User: The target is a LytTR family transcriptional regulator from Bacillaceae.

Target sequence: MRATIKLEMLVDVTAENKYAMGAEIFVAGELVKVASLYVTAESGNQAIYLAIARVLEELPNEVDSVLFRSSHRQFIKRTKLRERFEVIADGKTLYFQKVRKQHIALLLADDAIKRQADCIANI

Starting antibody Fv, with heavy (H:) and light (L:) chains each numbered sequentially: VH: DVQLQESGPSLVKPSQTLSLTCSVTGDSISSGGWSWIRKFPGNRLEYMGFVDHDGDIDYNPSLKSRISITRDTSKNQYYLDLNSVTTEDTATYYCANNEGSYWGQGTLVTVSA VL: DIVLTQSPATLSVTPGNSVSLSCRASQSGNILIHWYQQKSHESPRLLIKYNDELESGIPSRFSGSGSGTDFTLSINSVETEDFGMYFCQQLSDLPYTFGGGTKLEIK

Folding the sequences together gives this model.
């Protein structure tokens, strides 16, 4: 079973080392969860790593492959990115694709900046 | 409907610069990524490079010394410049979105003395 | 660069029969493949995205499968409009290379 994750990142320019991540979590083509994550990280790469790890924890056990889609440049050619995430994939096959800006995921990231806290909601 | 259309010269002399324009309608080029692909005689396709929604570019390493992809968001156009062409650059040139769902008609560019 | 090897180079089929087209990647590691059809004097047409997702407006007789390094485009009950070239493209690492193509022709 495949999950598809629309993932977007914003930098909180008003705070040092704060990043916001918005995620729409689709399982078998249906939206099942949304996430607004507010993370402390030393870099955007670390923030994305932490967000991916957090999203993987929210997936049903039946999911064995995950497609992450983001407008972030890190999704273009990151063979090392894939290797790094395989450690936390727990046997799931992870795919990454660079896509155009994803409006709702960006709104979820902006919500995380406004809340300065995580929010995860079932649909 | 999103539409892409290539324009530019059909004949270019060796050592000159090949310059093409892709005009996009029905979508803003600032919200997506846009590619150039070429098809050689013999049905071989080559991915040349792209410009993304932030204006960032990446090129096929085999072309990196000769290629430039730029855009003009006010005209909703993006461009290919290929320097120092040879007859081996003779191909049909396509513009396409990065997802591959929209392609231009293609334009044949012949490089000949 | 990831090299995609498509086989066979040419496939002859009688309309109504089913076929499978192969695309093999030179490198392992979770490869994403798109499949395109290109008829004479036309631009490529996206058929299958992300290995197995049918593009909107494409007939359901087309399907994609595979993972790792081996990928397949299947056409169930080939129709006369299906003849032409078929290309795979990988979208995992730049440059986003294409396979050499398979020509599907009438037997």
């Amino acid at each position: 079973m495949r999950a598809t994750i629309k993932l977007e990142m914003l930098v909180d320019v008003t705070a040092e080392n704060k990043y916001a991540m918005g995620a729409e979590i689709f399982v078998a083509g249906e939206l099942v969860k949304v996430a607004s994550l507010y993370v402390t990280a030393e870099s955007g790469n670390q923030a994305i790593y932490l967000a991916i790890a957090r999203v993987l924890e929210e997936l049903p056990n039946e999911v064995d492959s995950v497609l992450f889609r983001s407008s972030h440049r890190q999704f273009i050619k990151r063979t090392k990115l894939r290797e790094r995430f395989e450690v936390i994939a727990d046997g799931k096959t992870l795919y990454f694709q660079k896509v155009r800006k994803q409006h709702i995921a960006l709104l979820l990231a902006d919500d995380a900046i406004k809340r300065q806290a995580d929010c995860i909601a079932n649909i | 409907d999103v539409q892409l259309q290539e324009s530019g010269p059909s004949l270019v002399k060796p050592s000159q610069t090949l310059s093409l324009t892709c005009s996009v309608t029905g979508d803003s080029i600032s919200s997506g990524g846009w590619s150039w692909i070429r098809k050689f005689p013999g049905n071989r396709l080559e991915y040349m490079g792209f410009v993304d929604h932030d204006g960032d570019i990446d090129y096929n390493p085999s072309l990196k010394s000769r290629i430039s992809i730029t855009r003009d968001t006010s005209k909703n156009q993006y461009y290919l410049d290929l320097n120092s062409v040879t007859t081996e650059d003779t191909a049909t040139y396509y513009c396409a979105n990065n997802e591959g769902s929209y392609w231009g008609q293609g334009t044949l560019v012949t490089v000949s003395a | 660069d990831i090299v995609l090897t498509q086989s066979p180079a040419t496939l002859s089929v009688t309309p109504g029969n089913s076929v499978s087209l192969s695309c093999r990647a030179s490198q392992s590691g979770n490869i994403l493949i798109h499949w395109y059809q290109q008829k004479s004097h036309e631009s490529p047409r996206l058929l299958i995205k992300y290995n197995d997702e049918l593009e909107s407006g494409i007939p359901s007789r087309f399907s994609g499968s595979g993972s790792g390094t081996d990928f397949t485009l299947s056409i169930n009950s080939v129709e006369t409009e299906d003849f032409g070239m078929y290309f795979c493209q990988q979208l995992s690492d730049l440059p986003y290379t294409f396979g050499g193509g398979t020509k599907l022709e009438i037997k």

Expert: Every structure and effect described here is computed rather than measured.

User: If H:H53F goes into the binder, is the complex more or less stable?

Expert: About equally stable, by prediction. In CDR-H2, H:H53 rests against the target's S71 and K101 and hydrogen-bonds to K98. Phenylalanine cannot make that bond, but lies against S71, K98, V99 and R100, while H:D54 gains a salt bridge to K98. These changes seem to balance, and the starting design remains the reference.

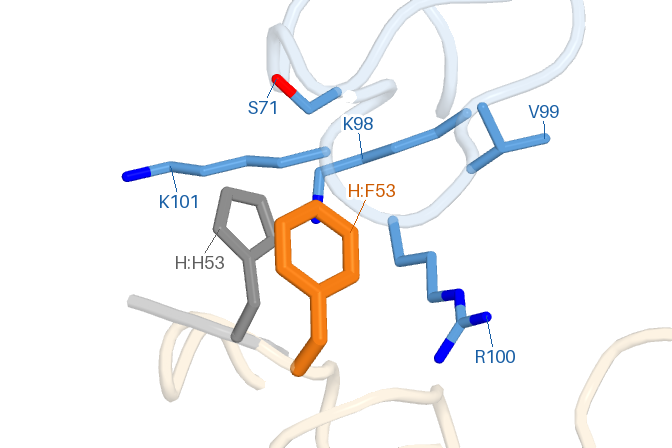
H:H53F beside target S71, K98, V99, R100 and K101, with the old side chain gray, the new one orange and target residues blue. Each close-up shows one of several predicted models, with close polar atoms joined by dashes; the text goes by what most predictions agree on, which may be fewer bonds.

User: Should H:G32Q be avoided?

Expert: Not necessarily; it is predicted to be neutral. This CDR-H1 position only grazes the target's R100, whether glycine or glutamine. H:D27 loses its salt bridge to R100 at no apparent net cost. The reference stays.

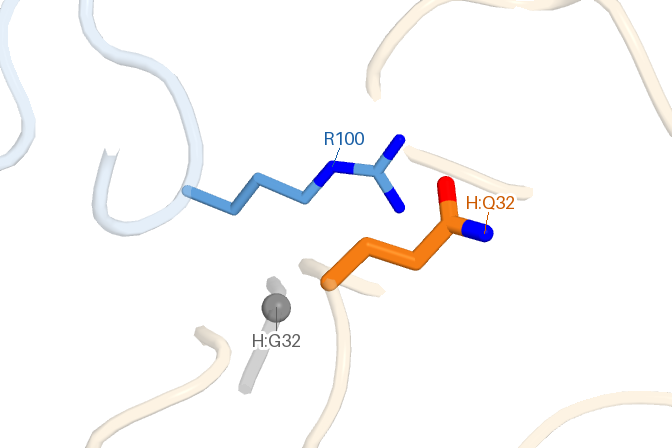
H:G32Q with target R100.

User: Would the binder bind better or worse after H:E99H?

Expert: Worse, in the prediction, so the glutamate stays. H:E99, in CDR-H3, makes only slight contact with the target's V99 and R100. The mutant yields no reliable bound structure to inspect, but negative charge near R100 may matter even without a salt bridge.

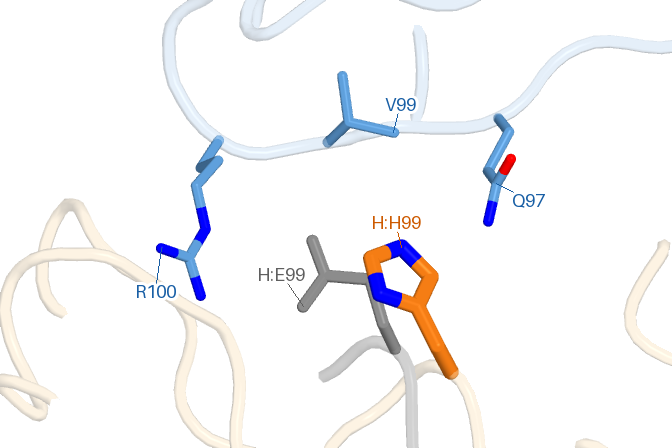
H:E99H with target Q97, V99 and R100.

User: Is the H:D52S mutant worth synthesizing if my goal is tighter binding?

Expert: No, it is expected to bind far worse. H:D52, in CDR-H2, forms a salt bridge with the target's K98. With the short, uncharged serine, the binder cannot be placed with confidence. That suggests an important charge pair, and the reference keeps it.

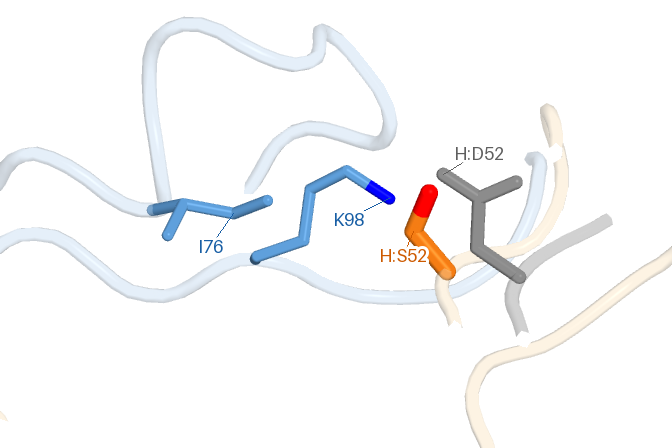
H:D52S with target I76 and K98.

User: If we swap in L:Y50W, does the binder hold onto the target any differently?

Expert: Not really; the modelled hold is similar, and tyrosine stays. Either CDR-L2 ring sits against the target's L67 and Q97, with the backbone hydrogen-bonding to R2. Tryptophan lacks tyrosine's hydrogen bonds to R69 and Q97, so the packing and backbone bond probably matter more.

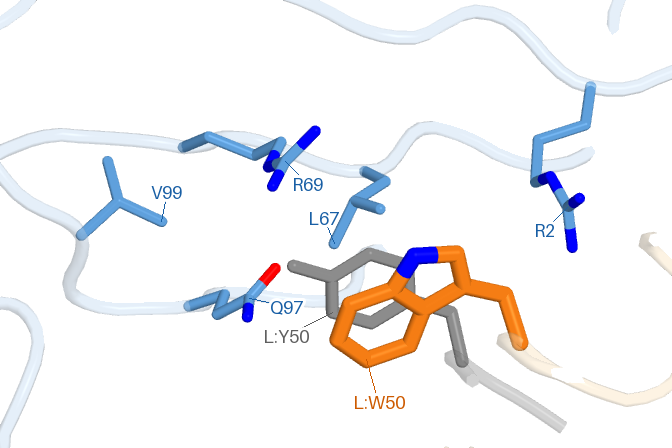
L:Y50W with target R2, L67, R69, Q97 and V99.

User: With H:D58N, does the binder become less sticky toward the target?

Expert: No, it is predicted to become stickier, and this mutant is the new reference. H:D58, in CDR-H2, has salt bridges to the target's R73 and K77, whereas the neutral asparagine merely brushes I76. Elsewhere, H:S31 gains a backbone-to-backbone hydrogen bond with K101, H:E99 bonds to the backbone of R100, and L:N30 settles against R82. The benefit may come from these adjustments, since the local contacts do not explain it.

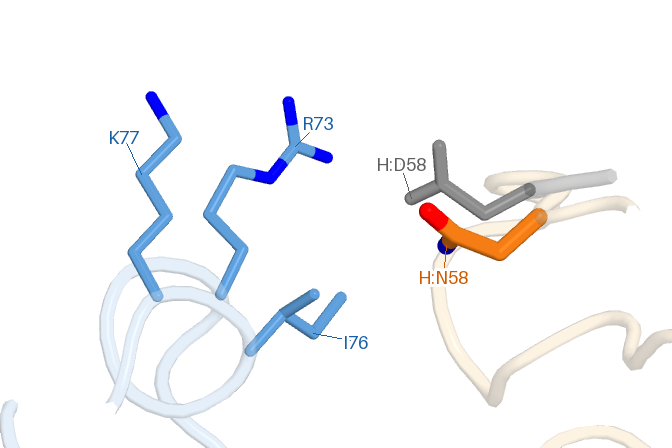
H:D58N with target R73, I76 and K77.

User: Does L:N51D make the complex more or less stable?

Expert: Its computed stability is about the same, so the reference is unchanged. Both residues at this CDR-L2 position only skim the target's Y95. The binder sits differently, but the added charge finds no partner.

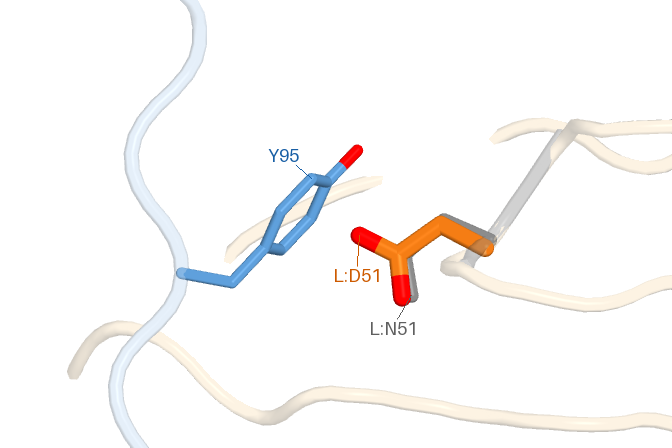
L:N51D with target Y95, the old binder overlaid on the new pose.

User: Is L:G29E one to avoid?

Expert: No, it boosts predicted binding greatly and becomes the reference. In CDR-L1, the glycine has marginal contact with the target's R82, and the glutamate with R78. Meanwhile, H:D54 gains a salt bridge to K98, plus packing and a backbone hydrogen bond with R73, and L:Y50 loses its hydrogen bonds to R69 and Q97. An acid plausibly suits this arginine-rich helical patch, though its slight direct contact hardly explains so large a gain.

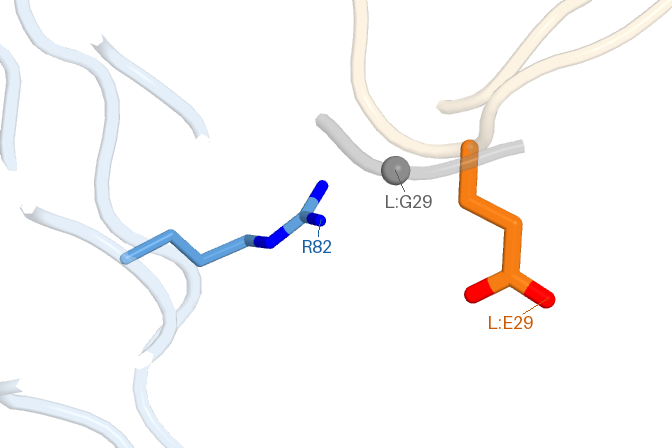
L:G29E with target R82.

User: Is binding better or worse after H:S31L?

Expert: Better, as modelled, and the leucine is carried forward. It keeps serine's backbone bond to the target's K101 and adds CDR-H1 packing against R100 and K101, whose long aliphatic stems can suit a hydrophobic neighbor. H:E99 shifts its packing from R100 to V99, and L:E29 gains a salt bridge to R82, which may also help.

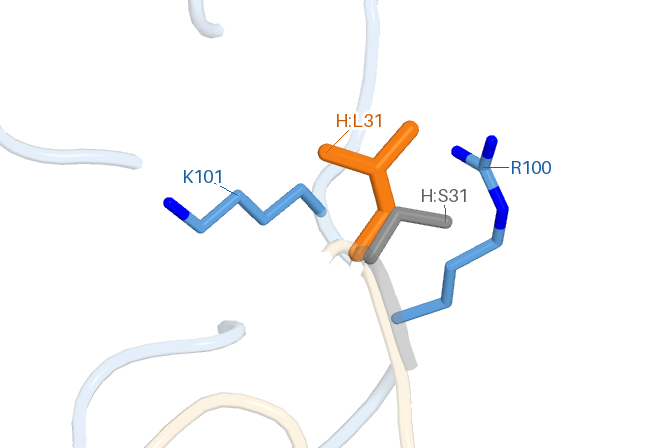
H:S31L with target R100 and K101.

User: Is H:D27E worth making for tighter binding?

Expert: No, predicted binding is far worse, and the aspartate stays. H:D27, in CDR-H1, forms a salt bridge with the target's R100, but the longer glutamate makes no lasting contact. H:L31 also loses its packing on R100, and H:D54 its contacts with R73. Since that bridge disappears harmlessly in H:G32Q, the wider disruption is the likelier cause.

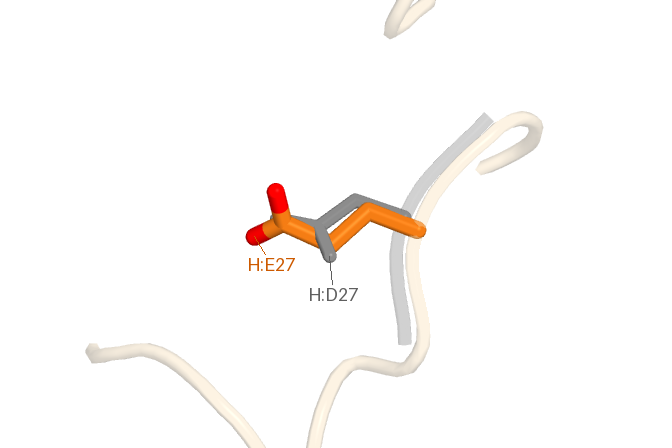
H:D27E, with the old binder overlaid on the new pose and no target residue close enough to draw.

User: Does L:E29D change the binder's hold?

Expert: Not really, according to the prediction, so glutamate remains. In the current reference, L:E29 forms salt bridges with the target's R78 and R82. The shorter aspartate scarcely reaches either, while L:N30 gains packing on R82. Nearby negative charge may be enough here.

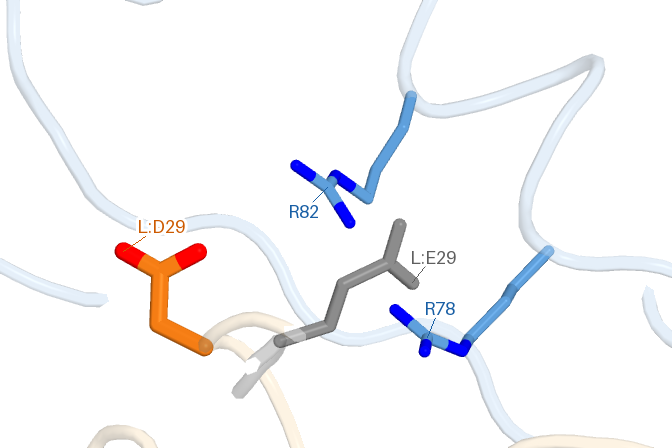
L:E29D with target R78 and R82.

User: On the current reference, does H:H53F make the binder less sticky?

Expert: Yes, it is computed to be less sticky, so histidine stays. H:H53 now rests on the target's S71 and hydrogen-bonds to its backbone. Phenylalanine contacts S71, K98 and R100 but cannot form that bond. L:Y50 regains its bond to Q97, yet H:L31 loses its R100 packing and K101 backbone bond, and H:D54 its R73 packing. The substitution is neutral in the starting design, so its cost probably comes from disturbing contacts acquired since.

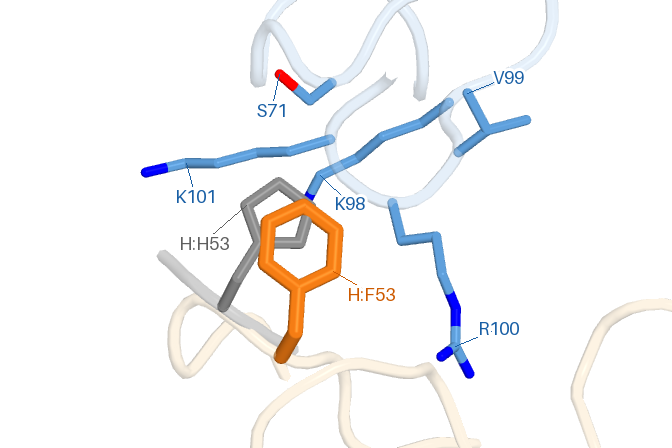
H:H53F with target S71, K98, V99, R100 and K101.

User: Would the complex be more or less stable with H:D52Y?

Expert: Less stable, by prediction, and the reference stands. Tyrosine trades the salt bridge to the target's K98 for packing on K98 and V99 and a hydrogen bond to the V99 backbone. H:H53 also loses its bond to S71. As with serine, the missing charge is the likely problem.

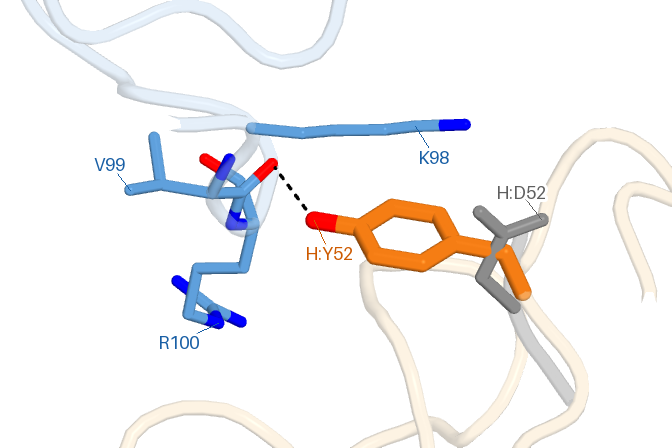
H:D52Y with target K98, V99 and R100.

User: Should I avoid H:G32T?

Expert: Yes, predicted binding drops, so glycine stays. Glycine grazes the target's R100, whereas threonine has no consistent contact and the binder sits differently. Glutamine is tolerated in the starting design, so size alone is an unlikely explanation. Threonine's branching near the backbone, or the changed surroundings, may be responsible.

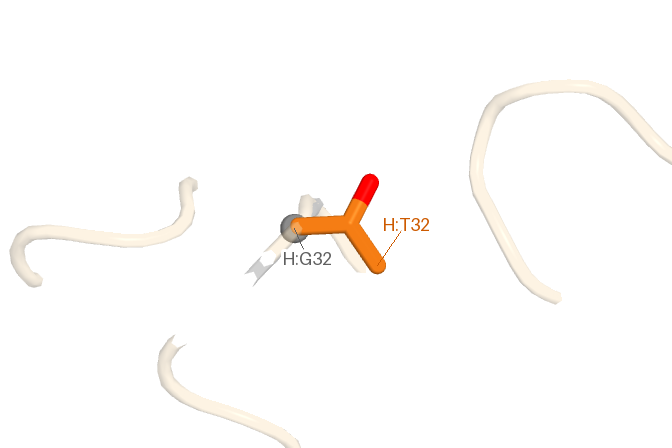
H:G32T, with the old binder overlaid on the new pose and no target residue close enough to draw.

User: Which design is best overall?

Expert: The one combining H:D58N, L:G29E and H:S31L. It has a confidently modelled interface and is predicted to bind far better than the start.

Its sequence is: VH: DVQLQESGPSLVKPSQTLSLTCSVTGDSISLGGWSWIRKFPGNRLEYMGFVDHDGDINYNPSLKSRISITRDTSKNQYYLDLNSVTTEDTATYYCANNEGSYWGQGTLVTVSA VL: DIVLTQSPATLSVTPGNSVSLSCRASQSENILIHWYQQKSHESPRLLIKYNDELESGIPSRFSGSGSGTDFTLSINSVETEDFGMYFCQQLSDLPYTFGGGTKLEIK

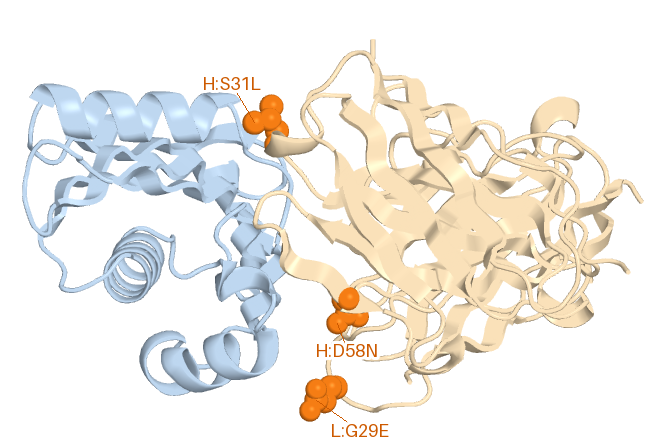
The whole final complex, with the target pale blue, the binder pale orange and side chains that differ from the start as orange spheres.

User: What does this target want from a binder?

Expert: The predictions favor well-placed acids facing its basic surface: aspartate at H:52 for K98, aspartate at H:27 for R100, glutamate at H:99 near R100, and either acid at L:29 near R78 and R82. They also favor leucine at H:31 against R100 and K101, histidine at H:53 for S71, and tyrosine or tryptophan at L:50 against L67 and Q97.

Other contacts go untested by substitution: H:D54 and H:D56 engage R73 and K98, L:D52 and L:E53 pair with R2, L:D93 pairs with R78, and L:N30 and L:L32 cover Y95.

More negative charge is not always favored, since asparagine beats aspartate at H:58 and L:N51D adds nothing. The predictions argue against removing the charge at H:52 or H:99, lengthening H:D27, and putting threonine at H:32 or phenylalanine at H:53 in the improved interface.